# A nanobody against RNA pyrophosphohydrolase

The surface this nanobody covers on RNA pyrophosphohydrolase from Paenibacillus spans part of a helix, neighbouring strands and several loops, mixing hydrophobic, polar and charged side chains. Every structure and outcome here comes from computation, and no binding has been measured.

Target: MEHSDKERQIIVTGGAIIRDQHNRILWQKRADSNDWGLPGGGMHAGETVEETMIREVKEETGLAVISSTLYAVYSGERLKYTYPGGDDVVFVMFIFDAVADLEDKIASDGKTLLFEDDDHESVTFVFYPIEEMNIEQINPAQRPLFEDLSQQDQQQGILRN

Starting nanobody: DVQLVESGGGSVQAGGSLRLSCAASGKTSDILVMGWFRQAPGKEREGVAAGTVEYGRTYYADSVKGRFTVSLDNAENTVYLQMNSLKPEDTALYYCAAIVNYAGGILKAEYYDYWGQGTQVTVSS

Modelled complex:
């Protein structure tokens, strides 16, 4: 029986921390699973990882990123993940602090992102205070990121292992 | 802090052109958006055009689309407004402004952190 760690597919991702005027972070909530995560996704050949983040944010949220700075790169053992279908992967997650154009994008509740055209029926985006979130509801691959964001005194370099 | 200085205003006949310039100084690395606003006597200040610094996106009020062009020269920390096909209703005091914090509305004055003193544009019929 062969060890699967050498055979794991490496997926490079670009994701974004997008904040509103109340310093809440934009989180994706799946209606059927209560699984929370930042907007983002996998890199295509020919893109920079910054371009990946911009494209995925636009595709998933409709938001135009107008500025960004690299927040951190997550890699290593903590980024191993097995999809429900059995596919074993390991992520290299590039996370950006991003500023997006939020004009007329927020629902009357003051926190939910509006969609003009709904291309993703099971996905909701909500600006949510991180101190009110529970790590067990965070996508497993993003839990190291969530821990770092939850700790105000985190003094880490760019590389997070 | 950021300082903004406009130039290029003046008087022109309807159908004419003017080019406004705005030079930024101080902590210009913090600027996310540079925009142009205008205020006619007795009216509220309104957004005209704006450009984002990092990715070069441009925004225009409906009343100026196709006539005005905003551009940024990041090397000179300068934003320009090329105004063509000017109409008497374009007469106003034009302000340069900058966003450094939060982009809740690119053409919304309440989100702009720094303002210039304004330059007068007068369009005669």
């Amino acid at each position: 029986m062969e060890h699967s760690d050498k055979e794991r597919q490496i997926i490079v991702t670009g994701g974004a921390i997008i904040r509103d005027q109340h310093n809440r972070i934009l989180w994706q909530k799946r209606a059927d699973s209560n699984d929370w995560g930042l907007p983002g996704g996998g890199m295509h050949a020919g893109e920079t990882v910054e371009e990946t983040m911009i494209r995925e944010v636009k595709e998933e949220t409709g938001l135009a990123v107008i500025s960004s700075t690299l927040y951190a790169v997550y890699s290593g053992e903590r980024l191993k993940y097995t999809y429900p279908g059995g596919d074993d992967v390991v992520f290299v997650m590039f996370i950006f602090d991003a500023v997006a154009d939020l004009e007329d994008k927020i629902a009357s509740d003051g926190k939910t992102l509006l969609f003009e055209d709904d291309d993703h029926e099971s996905v909701t985006f909500v600006f949510y205070p991180i101190e009110e979130m529970n790590i067990e509801q965070i996508n497993p691959a993003q839990r190291p990121l969530f821990e770092d964001l939850s700790q105000q005194d985190q003094q880490q370099g760019i590389l997070r292992n | 802090d950021v300082q903004l200085v406009e130039s290029g205003g003046g008087s022109v006949q309807a159908g004419g052109s003017l080019r406004l310039s705005c030079a930024a100084s101080g902590k210009t690395s913090d600027i996310l958006v540079m925009g142009w606003f205008r205020q006619a006597p007795g009216k509220e200040r309104e957004g005209v055009a704006a450009g984002t610094v990092e990715y070069g996106r441009t925004y225009y009020a409906d009343s100026v689309k196709g006539r005005f062009t905003v551009s940024l020269d990041n090397a000179e920390n300068t934003v320009y407004l090329q105004m063509n096909s000017l109409k008497p209703e374009d007469t106003a005091l034009y302000y340069c402004a900058a966003i450094v914090n939060y982009a809740g509305g690119i053409l919304k004055a309440e989100y702009y952190d720094y303002w210039g003193q304004g330059t007068q544009v007068t369009v005669s019929s």

Residues are numbered sequentially along each chain, not by an antibody scheme. All substitutions are in the binder, and each mutant is built from and compared with the best design so far.

## Mutant 1

What does Tyr59→Leu do in CDR2?

Result: It ranks lower, and the starting design stays. Tyr59 only grazes target Ile66 and Asp101, yet leucine leaves no reliable pose. Such light contacts do not explain the loss.

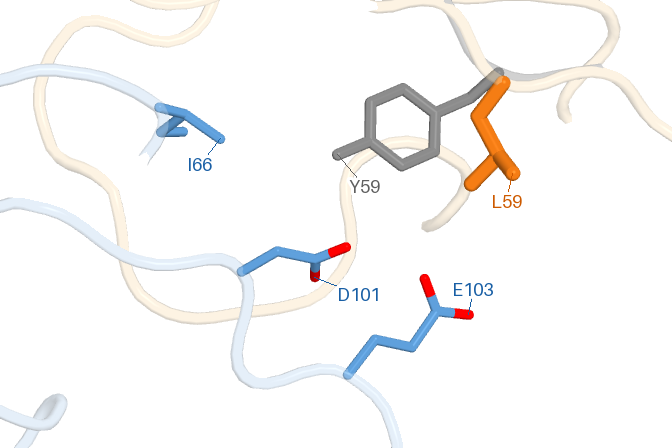
Tyr59→Leu laid onto the earlier pose, with the old side chain gray, the new one orange, and target Ile66, Asp101 and Glu103 blue. Throughout, dashed lines are the polar contacts of just the one model drawn; the discussion ignores those that don't recur across predictions.

## Mutant 2

How does Glu54→Lys/Tyr55→Phe/Arg57→Ile, all in CDR2, compare?

Result: It comes out ahead in the prediction and becomes the best design so far. Glu54 sits near the like charge of target Glu50, whereas lysine forms a salt bridge there and keeps the hydrogen bond to the target's Ser68 backbone. Phe55 gives up tyrosine's hydrogen bonds but still packs against target Glu50, Ile54, Val65, Ile66 and Ser67. Ile57 trades arginine's contacts with target Ala64 and the Val65 backbone for packing against Ile66.

Turning repulsion into attraction plausibly helps, as may the hydrophobic match, but no substitution is tested alone.

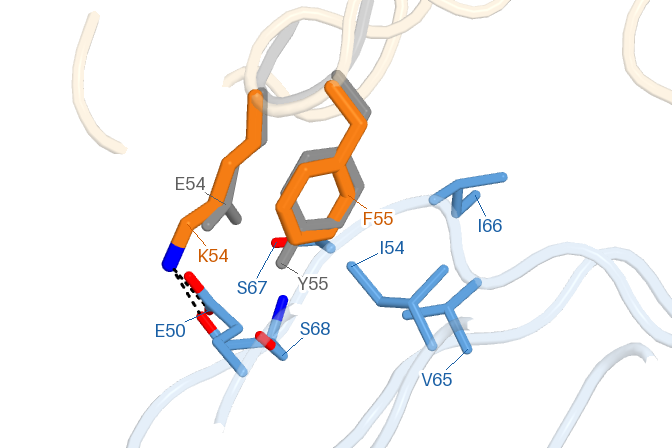
Tyr55→Phe and Glu54→Lys beside target Glu50, Ile54, Ile66 and Ser68.

## Mutant 3

What follows from Tyr102→Phe/Gly105→Thr in CDR3?

Result: The mutant is far inferior by the score and is dropped. In the best design so far, Tyr102 lies against target Ile66, Val99 and Asp101, hydrogen-bonding to Asp101 and the Leu102 backbone, while Gly105 brushes target Glu103. The mutant has no dependable pose. Losing the tyrosine hydroxyl could matter, as could putting a branched residue in place of flexible glycine.

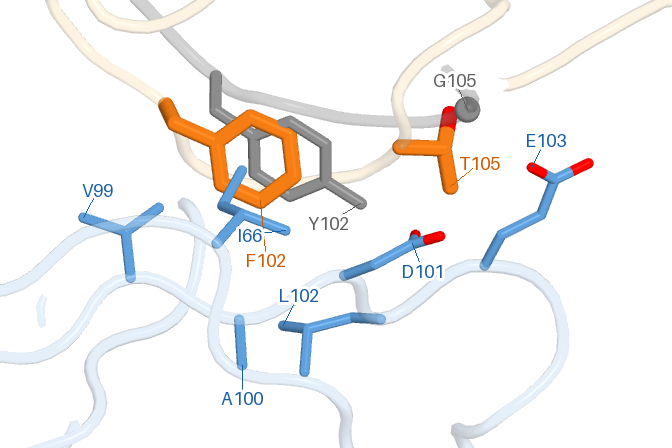
Tyr102→Phe/Gly105→Thr near target Ile66, Asp101, Leu102 and Glu103.

## Mutant 4

How does Tyr102→Val/Gly105→Asn fare at the same positions?

Result: It too ranks far lower and is set aside. Valine has neither the ring nor the hydroxyl with which Tyr102 engages the target around Asp101, and asparagine may restrict the loop. With no convincing pose, their effects cannot be separated.

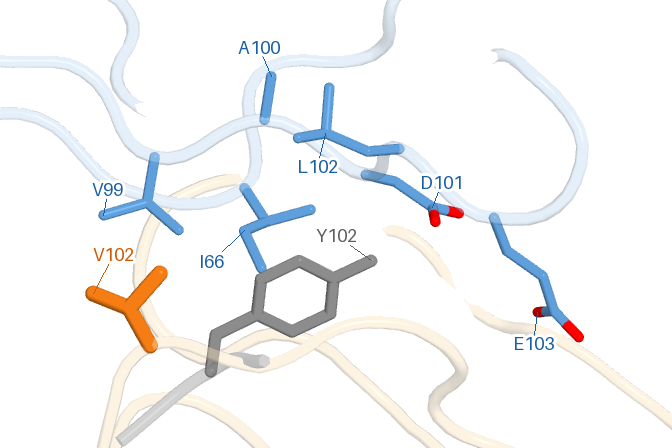
Tyr102→Val laid onto the earlier pose, near target Ile66, Val99 and Asp101.

## Mutant 5

What does Gly105→Tyr do by itself?

Result: It comes out behind in the prediction, so mutant 2 stays. A bulky ring replaces the glycine beside target Glu103, and the complex cannot be placed with confidence. Changing position 105 alone can evidently unsettle this design, so mutants 3 and 4 cannot be blamed simply on position 102.

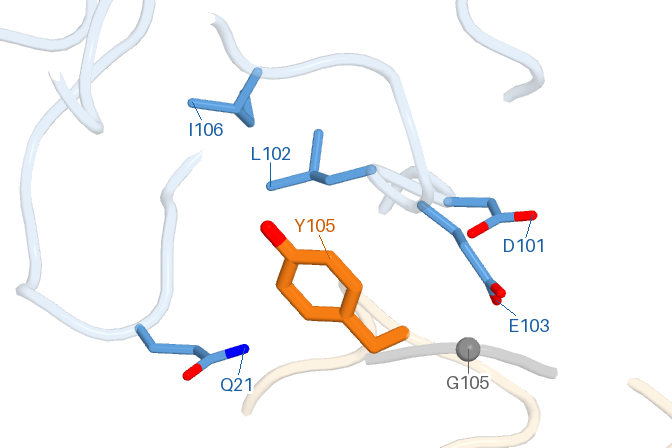
Gly105→Tyr near target Gln21, Leu102 and Glu103.

## Mutant 6

Where does Tyr102→Met/Lys108→His, both in CDR3, rank?

Result: It ranks lower and is not kept. Methionine preserves packing with target Ile66 and Val99 but loses tyrosine's hydrogen bonds. Histidine, usually uncharged, touches and hydrogen-bonds to target Glu103 where lysine makes a salt bridge. Binder Leu32 gains contact with target Val99, but binder Phe55 loses target Val65, and binder Tyr59 loses a hydrogen bond to target Asp101. Poorer polar pairing is a likely cost.

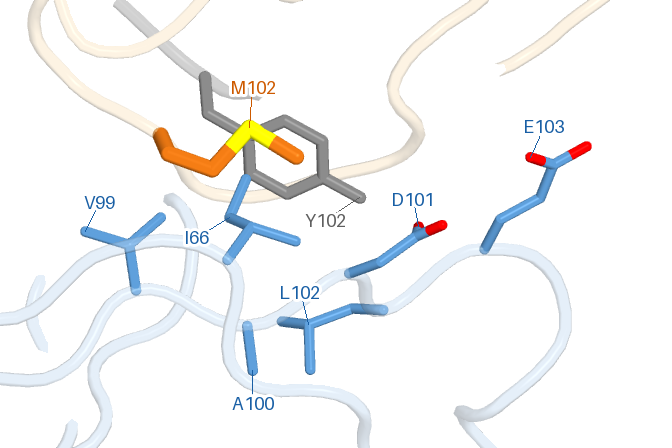
Tyr102→Met beside target Ile66, Val99, Asp101 and Leu102.

## Mutant 7

What happens with Leu32→Ile/Lys108→Arg, in CDR1 and CDR3?

Result: The pair is superior by the score and is carried forward. Ile32 packs against target Ser67, which leucine scarcely reaches. Arg108 retains the salt bridge to target Glu103, using a broader charged group well suited to a carboxylate. Either substitution could supply the gain.

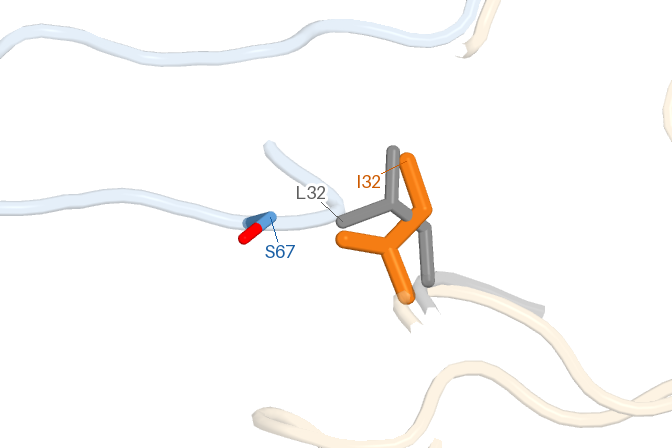
Leu32→Ile beside target Ser67.

## Mutant 8

What is the effect of Ile32→Ser?

Result: It falls far behind in the prediction, and isoleucine stays. Small, polar serine replaces the side chain resting on target Ser67, and no reliable pose emerges. Since leucine also supports a pose while hardly touching the target, hydrophobic bulk here may serve to shape the binder's loops.

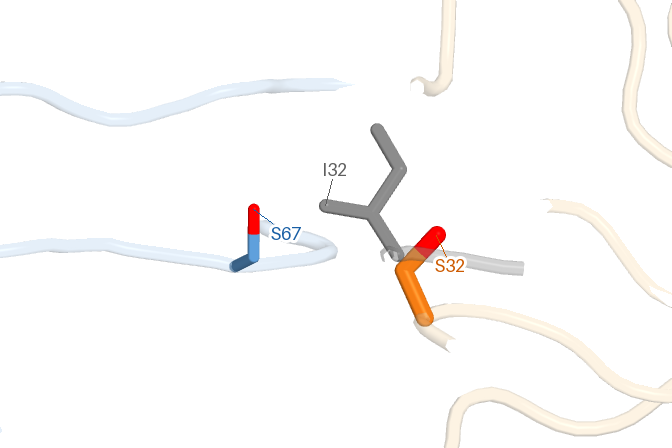
Ile32→Ser near target Ser67.

## Mutant 9

How does Gly105→Tyr fare in the design carrying Ile32 and Arg108?

Result: It ranks far higher and becomes the best design so far. Where glycine only skims target Glu103, tyrosine packs against both Leu102 and Glu103. Binder Tyr102 leaves target Ile66 and Val99 to lie against Asp20 and hydrogen-bond to the backbones of Arg19 and Gln21. Binder Ile32 loses its packing on target Ser67.

The added ring surface and rearranged CDR3 contacts probably account for the gain. Mutant 5 has the same substitution with the opposite outcome, so the benefit appears to depend on Ile32, Arg108 or both, for reasons the contacts do not reveal.

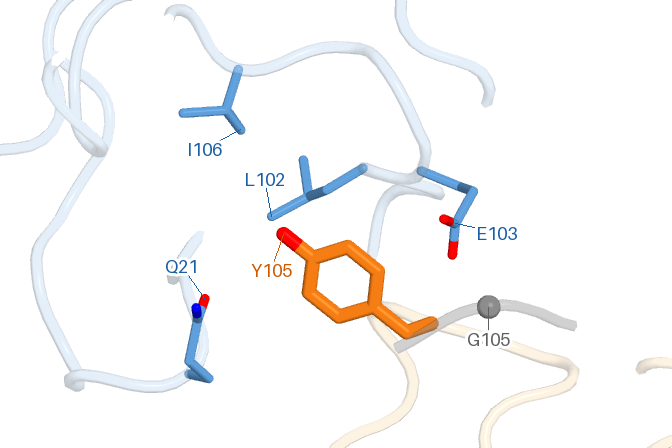
Gly105→Tyr beside target Gln21, Leu102 and Glu103.

## Mutant 10

What comes of Phe55→His/Ile57→Gln/Tyr105→Arg?

Result: By the score it is far inferior, leaving mutant 9 in place. Phe55 and Ile57 cover the hydrophobic patch around target Ile66, and Tyr105 covers target Leu102 and Glu103. All three become more polar, and no trustworthy pose remains. Poorer hydrophobic packing is a reasonable inference, though each share is unknown.

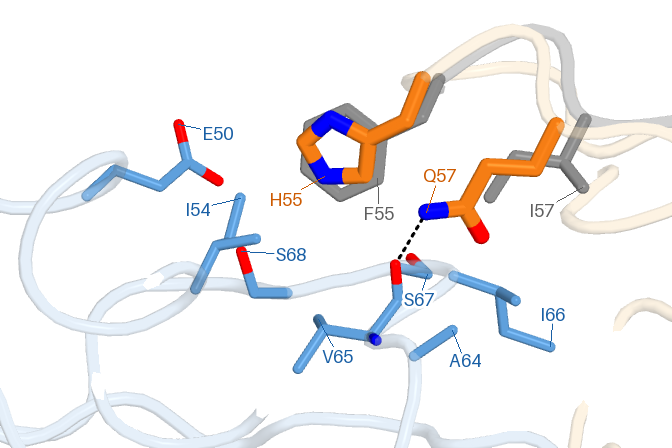
Phe55→His and Ile57→Gln near target Ile54, Val65 and Ile66.

## Mutant 11

How does Phe55→Ile/Tyr59→Arg/Ile106→Val compare?

Result: The prediction puts it behind, and it is discarded. Ile55 still meets target Val65, Ile66 and Ser67 but misses Glu50 and Ile54 on the helix. Arg59 replaces tyrosine's packing and hydrogen bond to target Asp101 with a salt bridge. The shorter Val106 in CDR3 hardly reaches target Ile66, and binder Ile57 also loses its packing there. The new charge pair apparently cannot offset the lost contact.

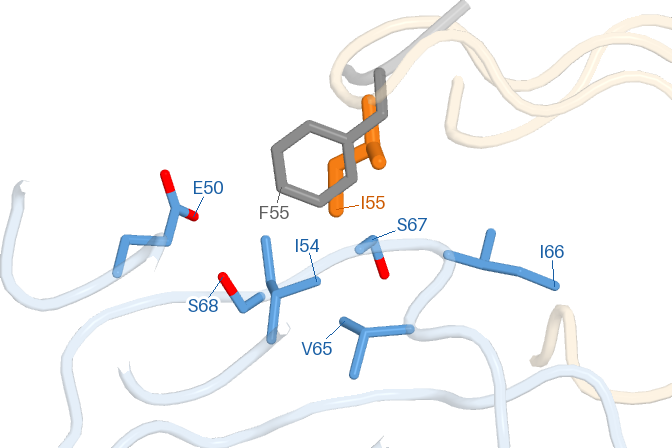
Phe55→Ile among target Glu50, Ile54, Val65, Ile66 and Ser67.

## Mutant 12

What does Lys54→Arg/Tyr105→Arg do?

Result: It ranks much lower and is not adopted. Arg54 keeps the charge that pairs with target Glu50, though in a different shape, while Arg105 removes the ring from target Leu102 and Glu103. The pose becomes uncertain. Arg105, shared with mutant 10, is the likelier cause despite the acidic neighbour, but it is never tested alone.

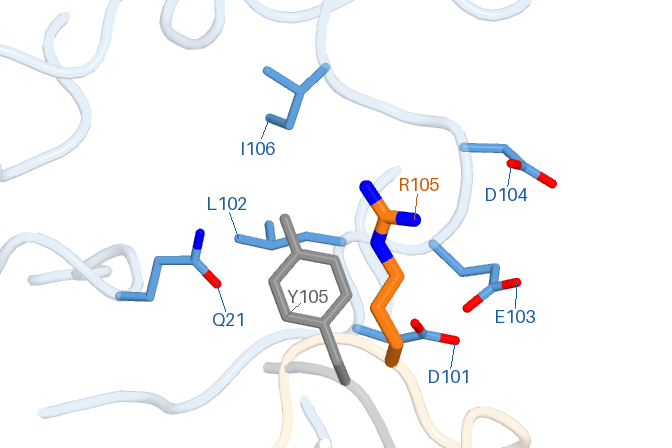
Tyr105→Arg near target Leu102, Glu103 and Asp104.

## Mutant 13

Where does Tyr59→Asp/Tyr111→Gln stand?

Result: It comes out far behind in the prediction, and both tyrosines stay. Asp59 puts a negative charge beside target Asp101, where tyrosine packs and hydrogen-bonds. In CDR3, Tyr111 rests on target Gln21, but glutamine finds no steady contact. Binder Ile106 also loses its packing against target Ile66. Repulsion and reduced packing probably both contribute.

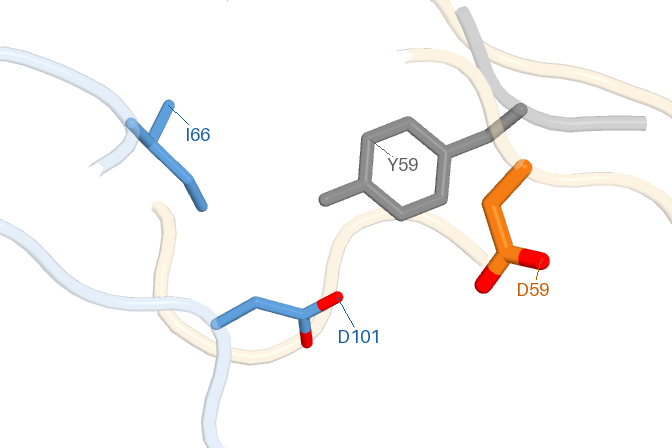
Tyr59→Asp beside target Ile66 and Asp101.

## Mutant 14

What happens with Val33→Trp/Ala103→Val/Arg108→His, across CDR1 and CDR3?

Result: This mutant is greatly inferior by the score and is left aside. Val33 lightly touches target Ile66, and Ala103 grazes target Ile66, Val99 and Ala100, so larger side chains may crowd the interface. Histidine probably forfeits the salt bridge to target Glu103, as in mutant 6. No clear pose is available to distinguish these explanations.

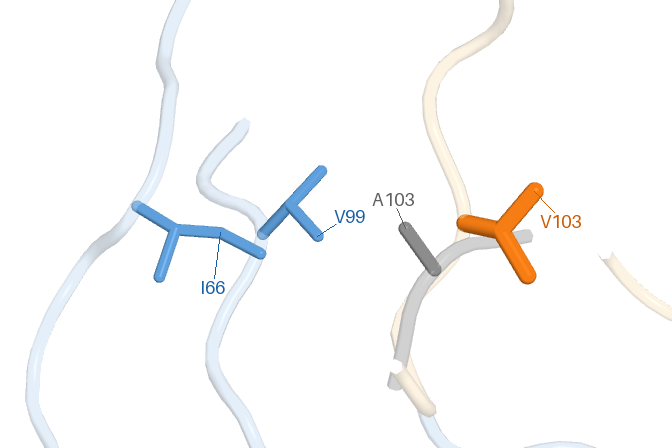
Ala103→Val near target Ile66 and Val99.

## Mutant 15

What does Tyr105→Asn do alone?

Result: It ranks far lower, so tyrosine stays. Asparagine is short and polar, with little surface to lay against target Leu102 and Glu103, and the model settles on no reliable pose. This single substitution supports the inference that the ring's packing matters in this design.

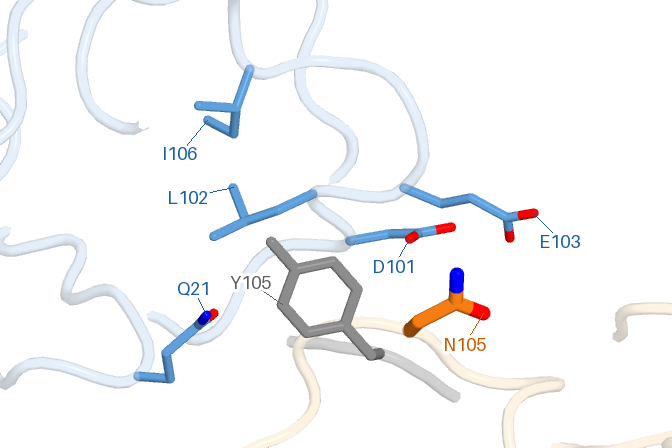
Tyr105→Asn near target Gln21, Leu102 and Glu103.

## What this target wants from a binder

The best design overall is mutant 9, carrying Leu32→Ile/Glu54→Lys/Tyr55→Phe/Arg57→Ile/Gly105→Tyr/Lys108→Arg. It ranks far higher than the start, with a confidently predicted interface.

Final nanobody: DVQLVESGGGSVQAGGSLRLSCAASGKTSDIIVMGWFRQAPGKEREGVAAGTVKFGITYYADSVKGRFTVSLDNAENTVYLQMNSLKPEDTALYYCAAIVNYAGYILRAEYYDYWGQGTQVTVSS

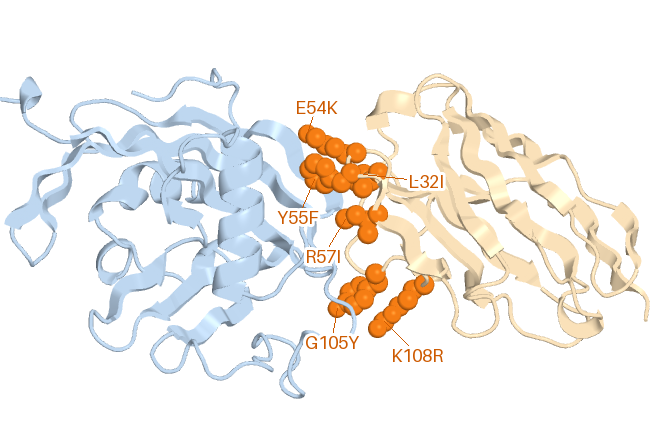
The final complex, with the target pale blue, the binder pale orange and the substituted side chains as orange spheres.

The predictions favor hydrophobic cover around target Ile66, supplied by binder Thr52, Phe55, Ile57 and Ile106, with the Phe55 ring also reaching the target helix. They favor positive partners for two target acids, binder Lys54 for Glu50 and Arg108 for Glu103, while target Asp101 is served by the packing and hydrogen bond of binder Tyr59.

In CDR3 they favor tyrosines: Tyr102 against target residues 19 to 21, Tyr111 against target Gln21, and Tyr105 across target Leu102 and Glu103. The last helps only in the design that already has Ile32 and Arg108.

The predictions disfavor serine at binder position 32 and asparagine at 105. Less certainly, because these substitutions come in groups, they argue against acids at 54 or 59, histidine at 108, arginine at 105, replacing Tyr102, shrinking or adding polarity to the side chains around target Ile66, and extra bulk at binder positions 33 and 103.